# Reading a nanobody interface on ecotin, one mutation at a time

Ecotin from *Pseudomonas aeruginosa*, a protein that inhibits serine proteases, is the target. The site is built from loops, and its chemistry is mixed: Arg50 and Lys72 are positive, Glu54 and Glu98 are negative, and Met77, Met80 and Val96 offer greasy surface among several glycines. A binder must bury the greasy parts without stranding the charges. The binder is a nanobody, which reaches its target mainly through three variable loops (CDR1 to CDR3) held on a framework. Both chains are numbered sequentially.

Target, ecotin: AKLDEKVPYPKADAGFTRQVIHLPKQDTEDAFKVEIIAGKTLEADCNQQRLGGELEEHTLEGWGYSYYRLDKVSGPMSTMMACPGQKKEQRFIPVVGEGFLLRYNSKLPIVVYAPKDVEVRYRIWSASEKVEKAVSE

Starting binder: EVQLVESGGGLVQAGGSLRLSCAASGSISHFKFVGWYRQAPGKQRVVVASINKHGPAMYSNSVKGRFTISRDNAKNTVYLQMNSLKPEDTAVYYCWLKQSRKSSYWGQGTQVTVSS

Predicted starting complex, target first:
């Protein structure tokens, strides 16, 4: 996928990459969300692990288009369980924080700047068709 | 608004121990995370340890097995027990609280210096 060269998205700073998501068009885009899944593949045992960070929205001055930055990634952090006999294996360890659930708009790319050792993935969420009533209690 | 005051820092020889305290001006039981960060000279502030509201304590790899975080909700205090200290642990240590939908709260920091 190619980013429109006429739009002056900044070049990635040293140590960062610019990653781009192009969403397919949907009939009713308000029924969808996009989850940005940033993380690193790290060697892990049975302990829970996470990275930390915030996906910050920025506006491209003069154009009004959004882009996103994950400037700081903390961790990894892990629990402290004994893992007897368990072999370590490679596992994708996600960045946990706020700003990762975005509105669905296929008319614009999602442009994400992240450290070069951070992988950016995404998942599309869709609302169920059925709307349920709450119960008075 | 919550104010945080760290104490317990100081100078200690390698292999020694320190216990940091963070006193909060209000209730800490509602915070999503409570924890400690540290910043060594010329480096970025990095996470050391945290406790989720309902989850287990979590630690960075550099301190796992040596440091223990705890919280006392009745006293509105967060602790960091630091054992087997190394010169690499030299930093300003910051207490940190995170509430959902809000910015983090930070203390002023307490210096920990570990001599070889």
């Amino acid at each position: 996928a190619k980013l429109d060269e006429k739009v002056p998205y900044p070049k990635a700073d040293a140590g960062f990459t610019r990653q781009v998501i192009h969403l397919p068009k949907q009939d009713t885009e308000d029924a969808f969300k996009v989850e940005i899944i940033a993380g690193k593949t790290l060697e892990a045992d049975c302990n829970q692990q996470r990275l930390g960070g915030e996906l910050e929205e920025h506006t491209l001055e003069g154009w009004g288009y959004s882009y996103y930055r994950l400037d700081k990634v903390s961790g990894p952090m892990s629990t402290m369980m004994a893992c007897p006999g368990q072999k370590k294996e490679q596992r994708f360890i996600p960045v946990v924080g706020e700003g990762f659930l975005l509105r669905y708009n296929s008319k614009l790319p999602i442009v994400v700047y992240a450290p070069k050792d951070v992988e950016v993935r995404y998942r599309i969420w869709s609302a169920s068709e059925k709307v349920e009533k709450a119960v008075s209690e | 608004e919550v104010q945080l005051v760290e104490s317990g820092g100081g100078l200690v020889q390698a292999g020694g121990s320190l216990r940091l305290s963070c006193a909060a001006s209000g209730s800490i039981s509602h915070f999503k995370f409570v924890g400690w960060y540290r910043q060594a000279p010329g480096k970025q502030r990095v996470v050391v340890a945290s406790i989720n509201k309902h989850g287990p304590a979590m630690y960075s790899n550099s301190v796992k097995g040596r440091f223990t975080i705890s919280r006392d909700n009745a006293k509105n205090t967060v602790y960091l027990q630091m054992n087997s200290l190394k010169p690499e642990d030299t930093a300003v240590y910051y207490c940190w609280l995170k509430q959902s939908r809000k910015s983090s709260y930070w203390g002023q920091g307490t210096q920990v210096t570990v001599s070889s």

All structures and outcomes here are computed, not measured: each change in binding reflects how a structure prediction model rates that variant's interface. Each step starts from the best design so far, the baseline.

## Step 1: p.Phe33Leu, p.Met58Thr and p.Tyr59Ser

In the starting binder, Phe33 (CDR1) packs on target Arg50. Met58 (CDR2) lies across Gln48, Gln49, Arg50, Met77, Ser78 and Thr79. Its neighbor Tyr59 pairs backbone to backbone with Ser78 and packs on Met80.

Together, these mutations are predicted to render the binder far less potent at binding the target, so the baseline stays. The model can no longer place the binder reliably, leaving no new contacts to read. A likely reason is the loss of greasy and aromatic surface, though the three changes can't be separated.

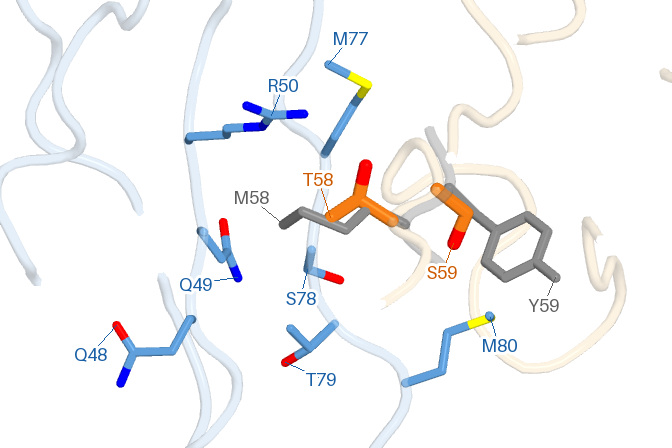
Close-up of p.Met58Thr and p.Tyr59Ser near target residues Gln48 to Arg50 and Met77 to Met80, with the old side chains gray, the new ones orange and the target blue. These views use one predicted model apiece and draw its polar contacts as dashes; a bond that most other predictions lack is treated as absent in the text.

## Step 2: p.Lys102Gly and p.Ser103Arg

Both residues sit in CDR3, and neither Lys102 nor Ser103 has a steady contact with the target.

When this pair is introduced into the baseline, predicted binding to the target is greatly improved, and the pair is carried forward. Gly102 still has no steady contact, while Arg103 just reaches Glu98. Elsewhere, binder Val46 now packs on Ser74, Val47 hydrogen-bonds to Ser74 through its backbone, and Ser50 packs on Met77. Placing a positive charge near Glu98 may help, but the pair was not split.

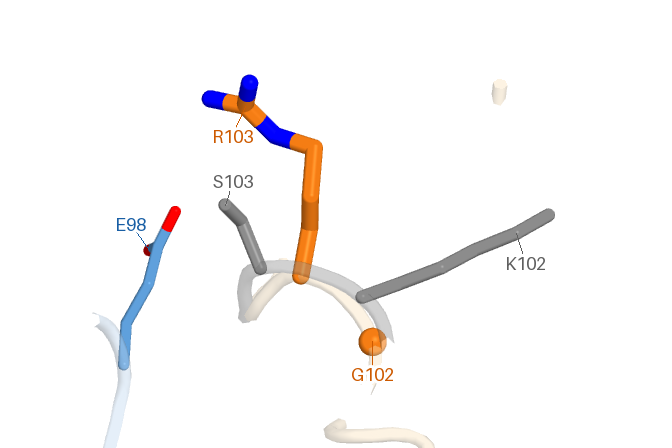
Close-up of p.Ser103Arg and p.Lys102Gly near target Glu98, with the old binder laid onto the new pose.

## Step 3: p.Lys98Leu

Lys98, in CDR3, packs on target Val96 and Gly97 in the new baseline.

With p.Lys98Leu in place, the binder appears, by prediction, to outbind the baseline by a wide margin, and Leu98 is kept. It packs on the same two residues. Ser104 gains a hydrogen bond to Glu54, while Phe33, Ser50 and Asn52 lose their contacts with Arg50. The likely reason is that an uncharged, greasy side chain suits Val96 better than lysine does.

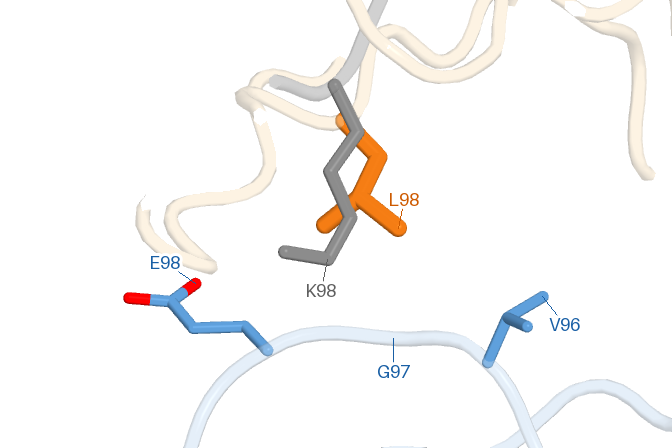
Close-up of p.Lys98Leu near target residues Val96, Gly97 and Glu98.

## Step 4: p.Ser50Glu, p.Pro56Ala and p.Ser104Asp

Ser50 and Pro56 (CDR2) pack on target Met77 and Thr79 respectively. Ser104 (CDR3) hydrogen-bonds to Glu54, forms a backbone hydrogen bond to Glu98 and packs on Glu98.

With all three mutations, the binder likely ranks far below the baseline in predicted binding, and they are dropped. No dependable placement emerges, so the new contacts are unknown. Asp104 would put a negative charge beside two glutamates, a plausible cause of at least part of the loss.

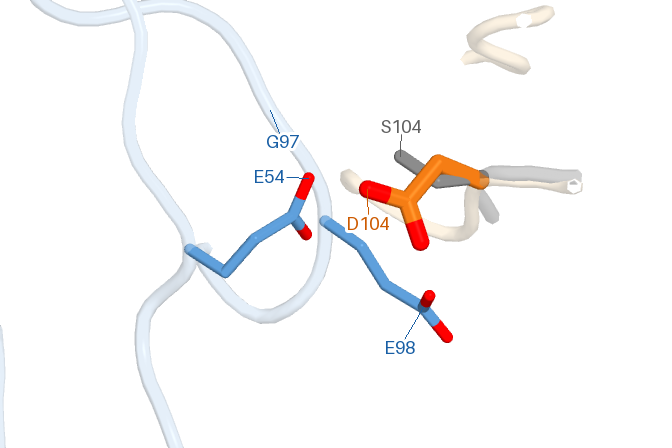
Close-up of p.Ser104Asp near target residues Glu54, Gly97 and Glu98, with the variant laid onto the earlier design's pose.

## Step 5: p.Phe33Tyr, p.Val34Met and p.Met58Leu

Phe33 now packs on target Val96, Val34 (CDR1) has no steady contact, and Met58 covers Gln48, Arg50, Met77, Ser78 and Thr79.

This variant is predicted to engage the target about as strongly as the baseline does, and the baseline is retained. Tyr33 packs on both Arg50 and Val96. Leu58 exchanges Gln48 for Gln49 and keeps the rest. Ser50 gains a hydrogen bond to Arg50, while Leu98 lets go of Val96. Leucine and methionine are both greasy and similar in size, which may be why so little changes.

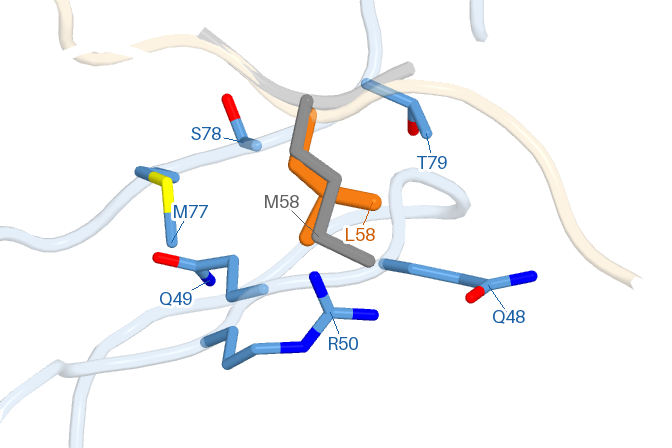
Close-up of p.Met58Leu near target residues Gln48 to Arg50 and Met77 to Thr79.

## Step 6: p.Ser50Met and p.Ser104Pro

Ser50 packs on target Met77; Ser104 holds Glu54 and Glu98 by the hydrogen bonds and packing already described.

With this pair, the binder appears to bind the target less tightly, by prediction, and the baseline stands. Met50 reaches Val96 as well as Met77, but Pro104 touches nothing steadily. Binder Arg45 forms a salt bridge with Glu54 while sitting close to Lys72, a like charge, and Val47 packs on Gly52. The likely cost is Ser104's polar contacts, which proline's side chain cannot replace.

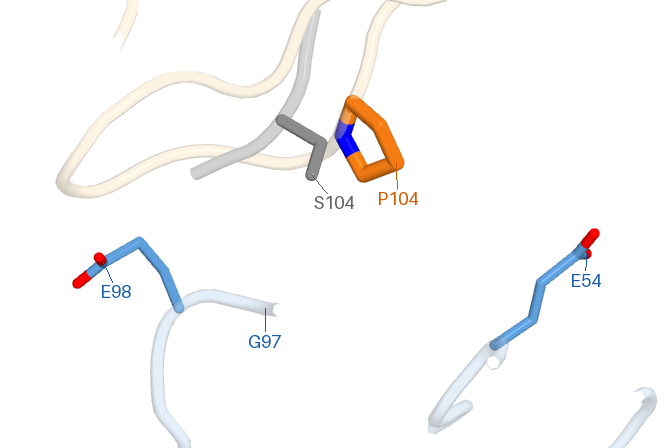
Close-up of p.Ser104Pro near target residues Glu54, Gly97 and Glu98.

## Step 7: p.Ser50Asn and p.Gly102Ala

Ser50 still packs on target Met77, and Gly102 lies at the edge of Gly97, Glu98 and Gly99.

The two mutations are predicted to render the binder less potent at binding the target, and neither is kept. Asn50 keeps Met77 and adds a hydrogen bond to Arg50. Ala102 only grazes Glu98 and Gly99, and Ser104 trades its packing on Glu98 for another hydrogen bond there. These contacts don't explain the drop.

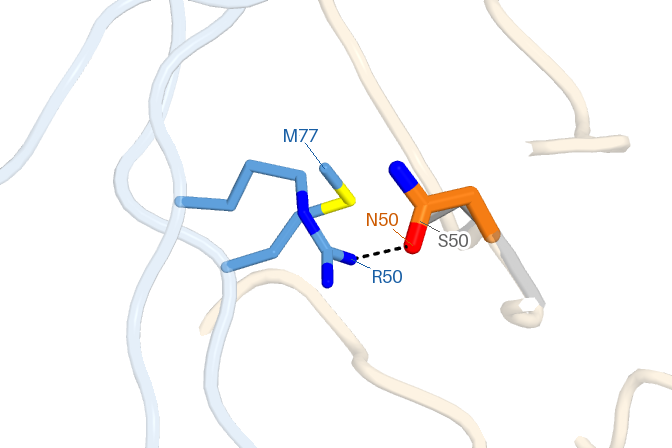
Close-up of p.Ser50Asn near target residues Arg50 and Met77.

## Step 8: p.Phe33Tyr, p.Pro56Ile and p.Ala57Leu

Phe33 packs on target Val96 and Pro56 on Thr79, while Ala57 (CDR2) makes only marginal contact with Ser78 and Thr79.

When these three are introduced into the baseline, predicted binding to the target is improved, and all three carry forward. Tyr33 keeps Val96 and hydrogen-bonds to Arg50. Ile56 and Leu57 stay at the margin, near Gln48, Ser78 and Thr79. The new polar contact from tyrosine's hydroxyl is a reasonable explanation, but the shared credit cannot be divided.

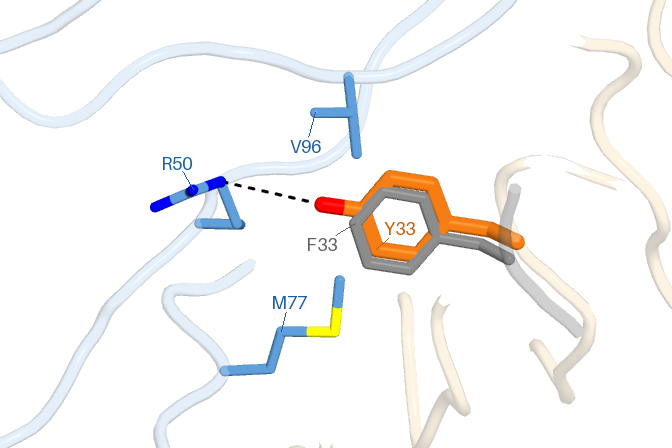
Close-up of p.Phe33Tyr near target residues Arg50, Met77 and Val96.

## Step 9: p.Ser104Arg

Ser104 keeps its hydrogen bond to target Glu54, and its backbone hydrogen bond to and packing on Glu98.

With p.Ser104Arg in place, the binder appears to underperform the baseline by a wide margin in predicted binding, so serine stays. Yet Arg104 packs on both glutamates, forms salt bridges with both and retains the backbone hydrogen bond. On paper this looks richer, and the contacts don't account for the loss.

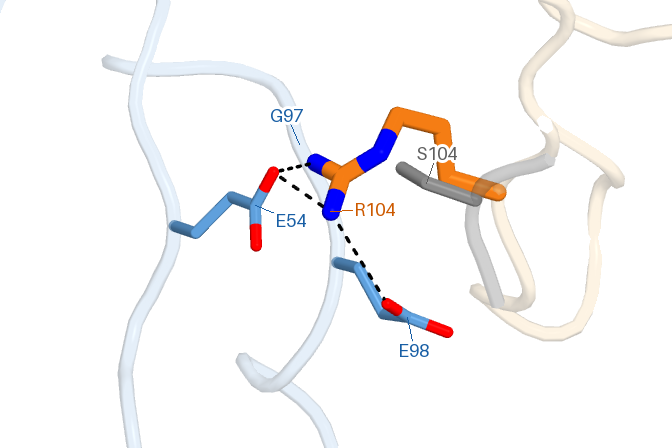
Close-up of p.Ser104Arg near target residues Glu54, Gly97 and Glu98.

## Step 10: p.Leu57Ile

Leu57 has only slight contact with target Ser78 and Thr79.

With p.Leu57Ile, the binder likely ranks alongside the baseline in predicted binding, and Leu57 is retained. Ile57 grazes the same two residues. The swap keeps both size and greasiness, so a small effect is unsurprising.

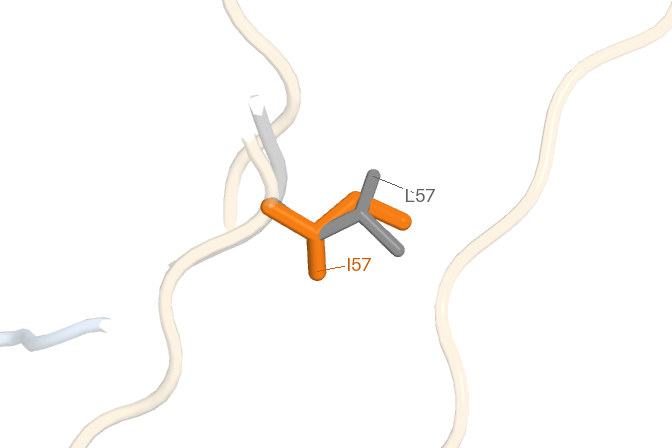
Close-up of p.Leu57Ile, with no target residue close enough to be drawn.

## Step 11: p.Tyr59Leu and p.Gly102Lys

Tyr59 pairs with target Ser78 through the backbone and packs on Met80; Gly102 skirts Gly97, Glu98 and Gly99.

This variant is predicted to engage the target less strongly than the baseline does, and the baseline holds. Leu59 preserves both of tyrosine's listed contacts, Lys102 merely grazes Glu98, and Tyr33 adds packing on Arg50. Nothing here clearly explains the decline.

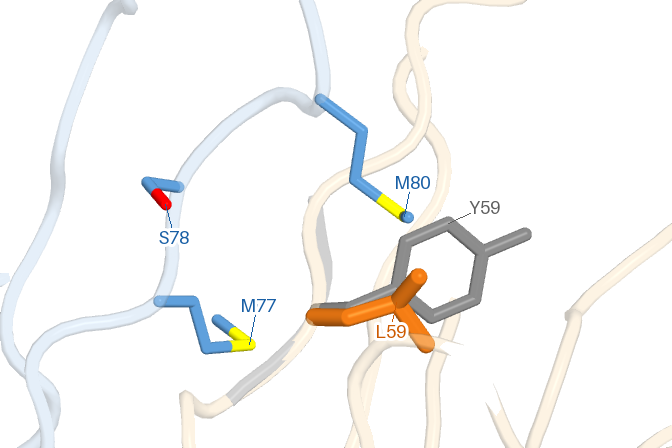
Close-up of p.Tyr59Leu near target residues Met77, Ser78 and Met80.

## Step 12: p.His30Gly and p.Met58Leu

His30 (CDR1) has no steady contact, while Met58 covers target Gln48, Arg50, Met77, Ser78 and Thr79.

With both mutations, the binder appears to bind the target just about as tightly, by prediction, and the baseline is unchanged. Gly30 remains uninvolved, and Leu58 gives up only Arg50. One greasy side chain again seems able to stand in for another.

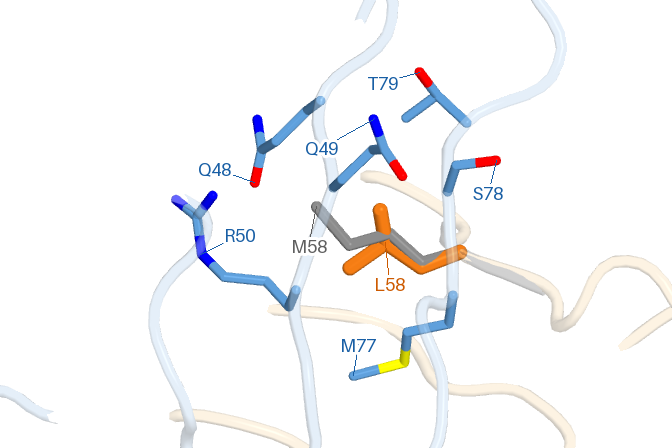
Close-up of p.Met58Leu near target residues Gln48 to Arg50 and Met77 to Thr79.

## Step 13: p.Tyr33Phe, p.Leu98Met and p.Gly102Glu

Tyr33 hydrogen-bonds to target Arg50 and packs on Val96, Leu98 packs on Gly97, and Gly102 borders Gly97, Glu98 and Gly99.

The trio is predicted to render the binder far less potent at binding the target, and it is set aside. Phe33 packs on Arg50 and Val96, Met98 on Val96 and Gly97, and Glu102 on Leu101, joined there by binder Arg101. Ser50 gains a hydrogen bond to Arg50, but Ser104 loses its backbone bond to Glu98. Phenylalanine lacks the hydroxyl behind Tyr33's hydrogen bond, which may account for part of the loss.

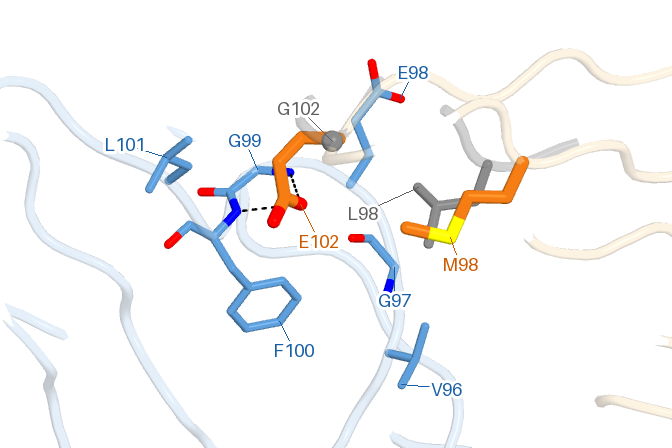
Close-up of p.Gly102Glu and p.Leu98Met near target residues Val96 to Leu101.

## Step 14: p.Ser50Asp and p.Arg103Ala

Ser50 packs on target Met77, and Arg103 just reaches Glu98.

When this pair is introduced into the baseline, predicted binding to the target is weakened, and the pair is rejected. Asp50 forms a salt bridge with Arg50 and keeps Met77; Ala103 still grazes Glu98. Tyr33 swaps its hydrogen bond to Arg50 for packing, and Ser104 adds a hydrogen bond to Glu98. Losing Arg103's positive charge near Glu98 may contribute.

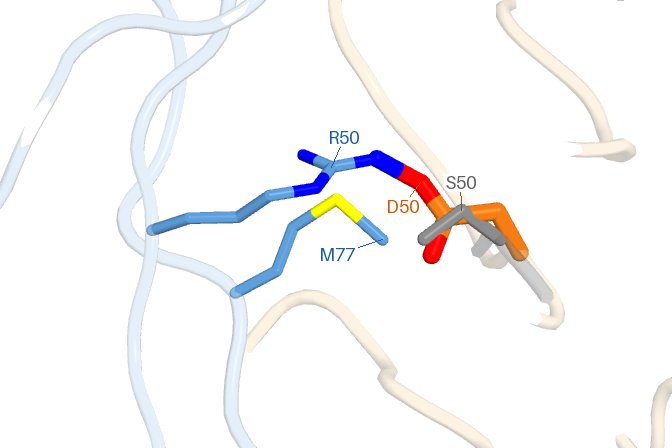
Close-up of p.Ser50Asp near target residues Arg50 and Met77.

## Step 15: p.Ser50Asp and p.Ser104Asn

Ser50 packs on target Met77, and Ser104 engages Glu54 and Glu98 as before.

With these mutations in place, the binder appears to underperform the baseline by a wide margin in predicted binding; both serines remain. Asp50 again forms a salt bridge with Arg50 and packs on Met77. Asn104 keeps every Ser104 contact and adds a hydrogen bond to Glu98, while Tyr33 also packs on Arg50. The contact list gives no reason for the fall.

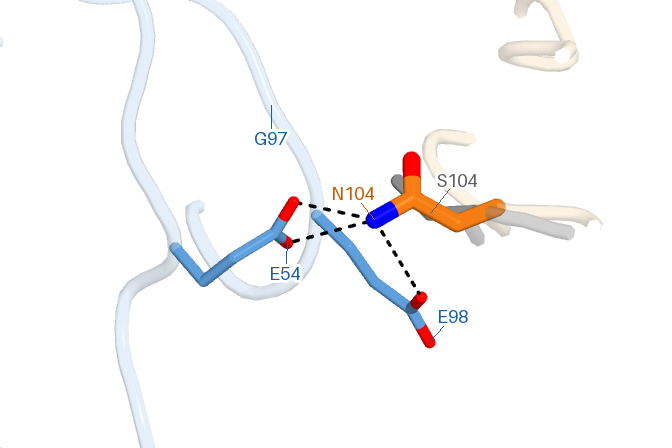
Close-up of p.Ser104Asn near target residues Glu54, Gly97 and Glu98.

## Step 16: p.Leu98Val and p.Ser104Glu

Leu98 packs on target Gly97, and Ser104 bonds to Glu54 and Glu98.

With this pair, the binder likely ranks far below the baseline in predicted binding, and the pair is discarded. The model finds no trustworthy placement, so new contacts can't be described. Glu104 would bring negative charge toward two glutamates, a probable contributor.

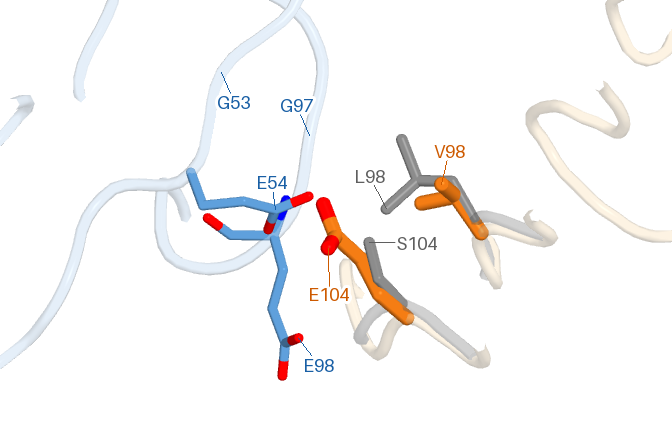
Close-up of p.Ser104Glu and p.Leu98Val near target residues Gly53, Glu54, Gly97 and Glu98, with the variant laid onto the earlier design's pose.

## Step 17: p.Lys53Ser and p.Met58Leu

Lys53 (CDR2) has no steady contact; Met58 spans target Gln48, Arg50, Met77, Ser78 and Thr79.

This variant is predicted to engage the target about as strongly as the baseline does, and the baseline stays. Ser53 remains uninvolved, and Leu58 keeps everything but Arg50. The preserved greasy contact is the likely reason.

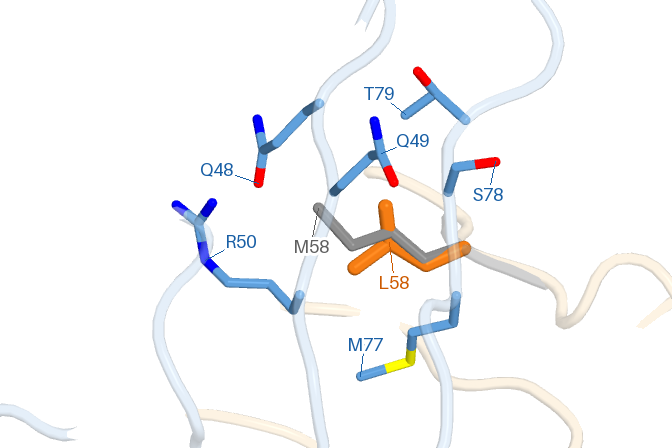
Close-up of p.Met58Leu near target residues Gln48 to Arg50 and Met77 to Thr79.

## The best design and what this target wants

The best design is the one from step 8. It carries p.Phe33Tyr, p.Pro56Ile, p.Ala57Leu, p.Lys98Leu, p.Lys102Gly and p.Ser103Arg, and is predicted to bind far better than the start.

Final binder: EVQLVESGGGLVQAGGSLRLSCAASGSISHFKYVGWYRQAPGKQRVVVASINKHGILMYSNSVKGRFTISRDNAKNTVYLQMNSLKPEDTAVYYCWLLQSRGRSYWGQGTQVTVSS

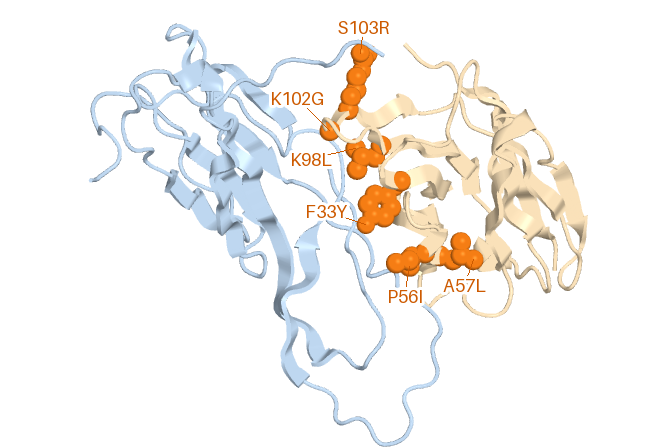
The whole final complex, with the target pale blue, the binder pale orange and the side chains that differ from the start shown as orange spheres.

The predictions favor a greasy side chain at position 58, spread over target Met77 and its neighbors: leucine matches methionine in three combinations, while threonine appears only in a failed one. Leucine at 98 has the clearest support, because its gain over lysine was tested alone; methionine and valine there appear only in losing combinations.

Position 104, facing Glu54 and Glu98, favors serine. All five replacements coincide with losses, though only arginine was tested alone. Acidic residues look especially risky there, and arginine's failure warns that extra salt bridges need not improve predicted binding. Serine at 50 also looks best left alone, since glutamate, methionine, asparagine and aspartate all sit in losing combinations.

With less certainty, the predictions favor tyrosine at 33, near Arg50 and Val96, tyrosine at 59, against Ser78 and Met80, glycine at 102 and arginine at 103, near Glu98. The framework also contributes: Val46 and Val47 meet Ser74, and Lys64 meets Ser78 and Met80, but none of these was varied. At 57, leucine and isoleucine look interchangeable.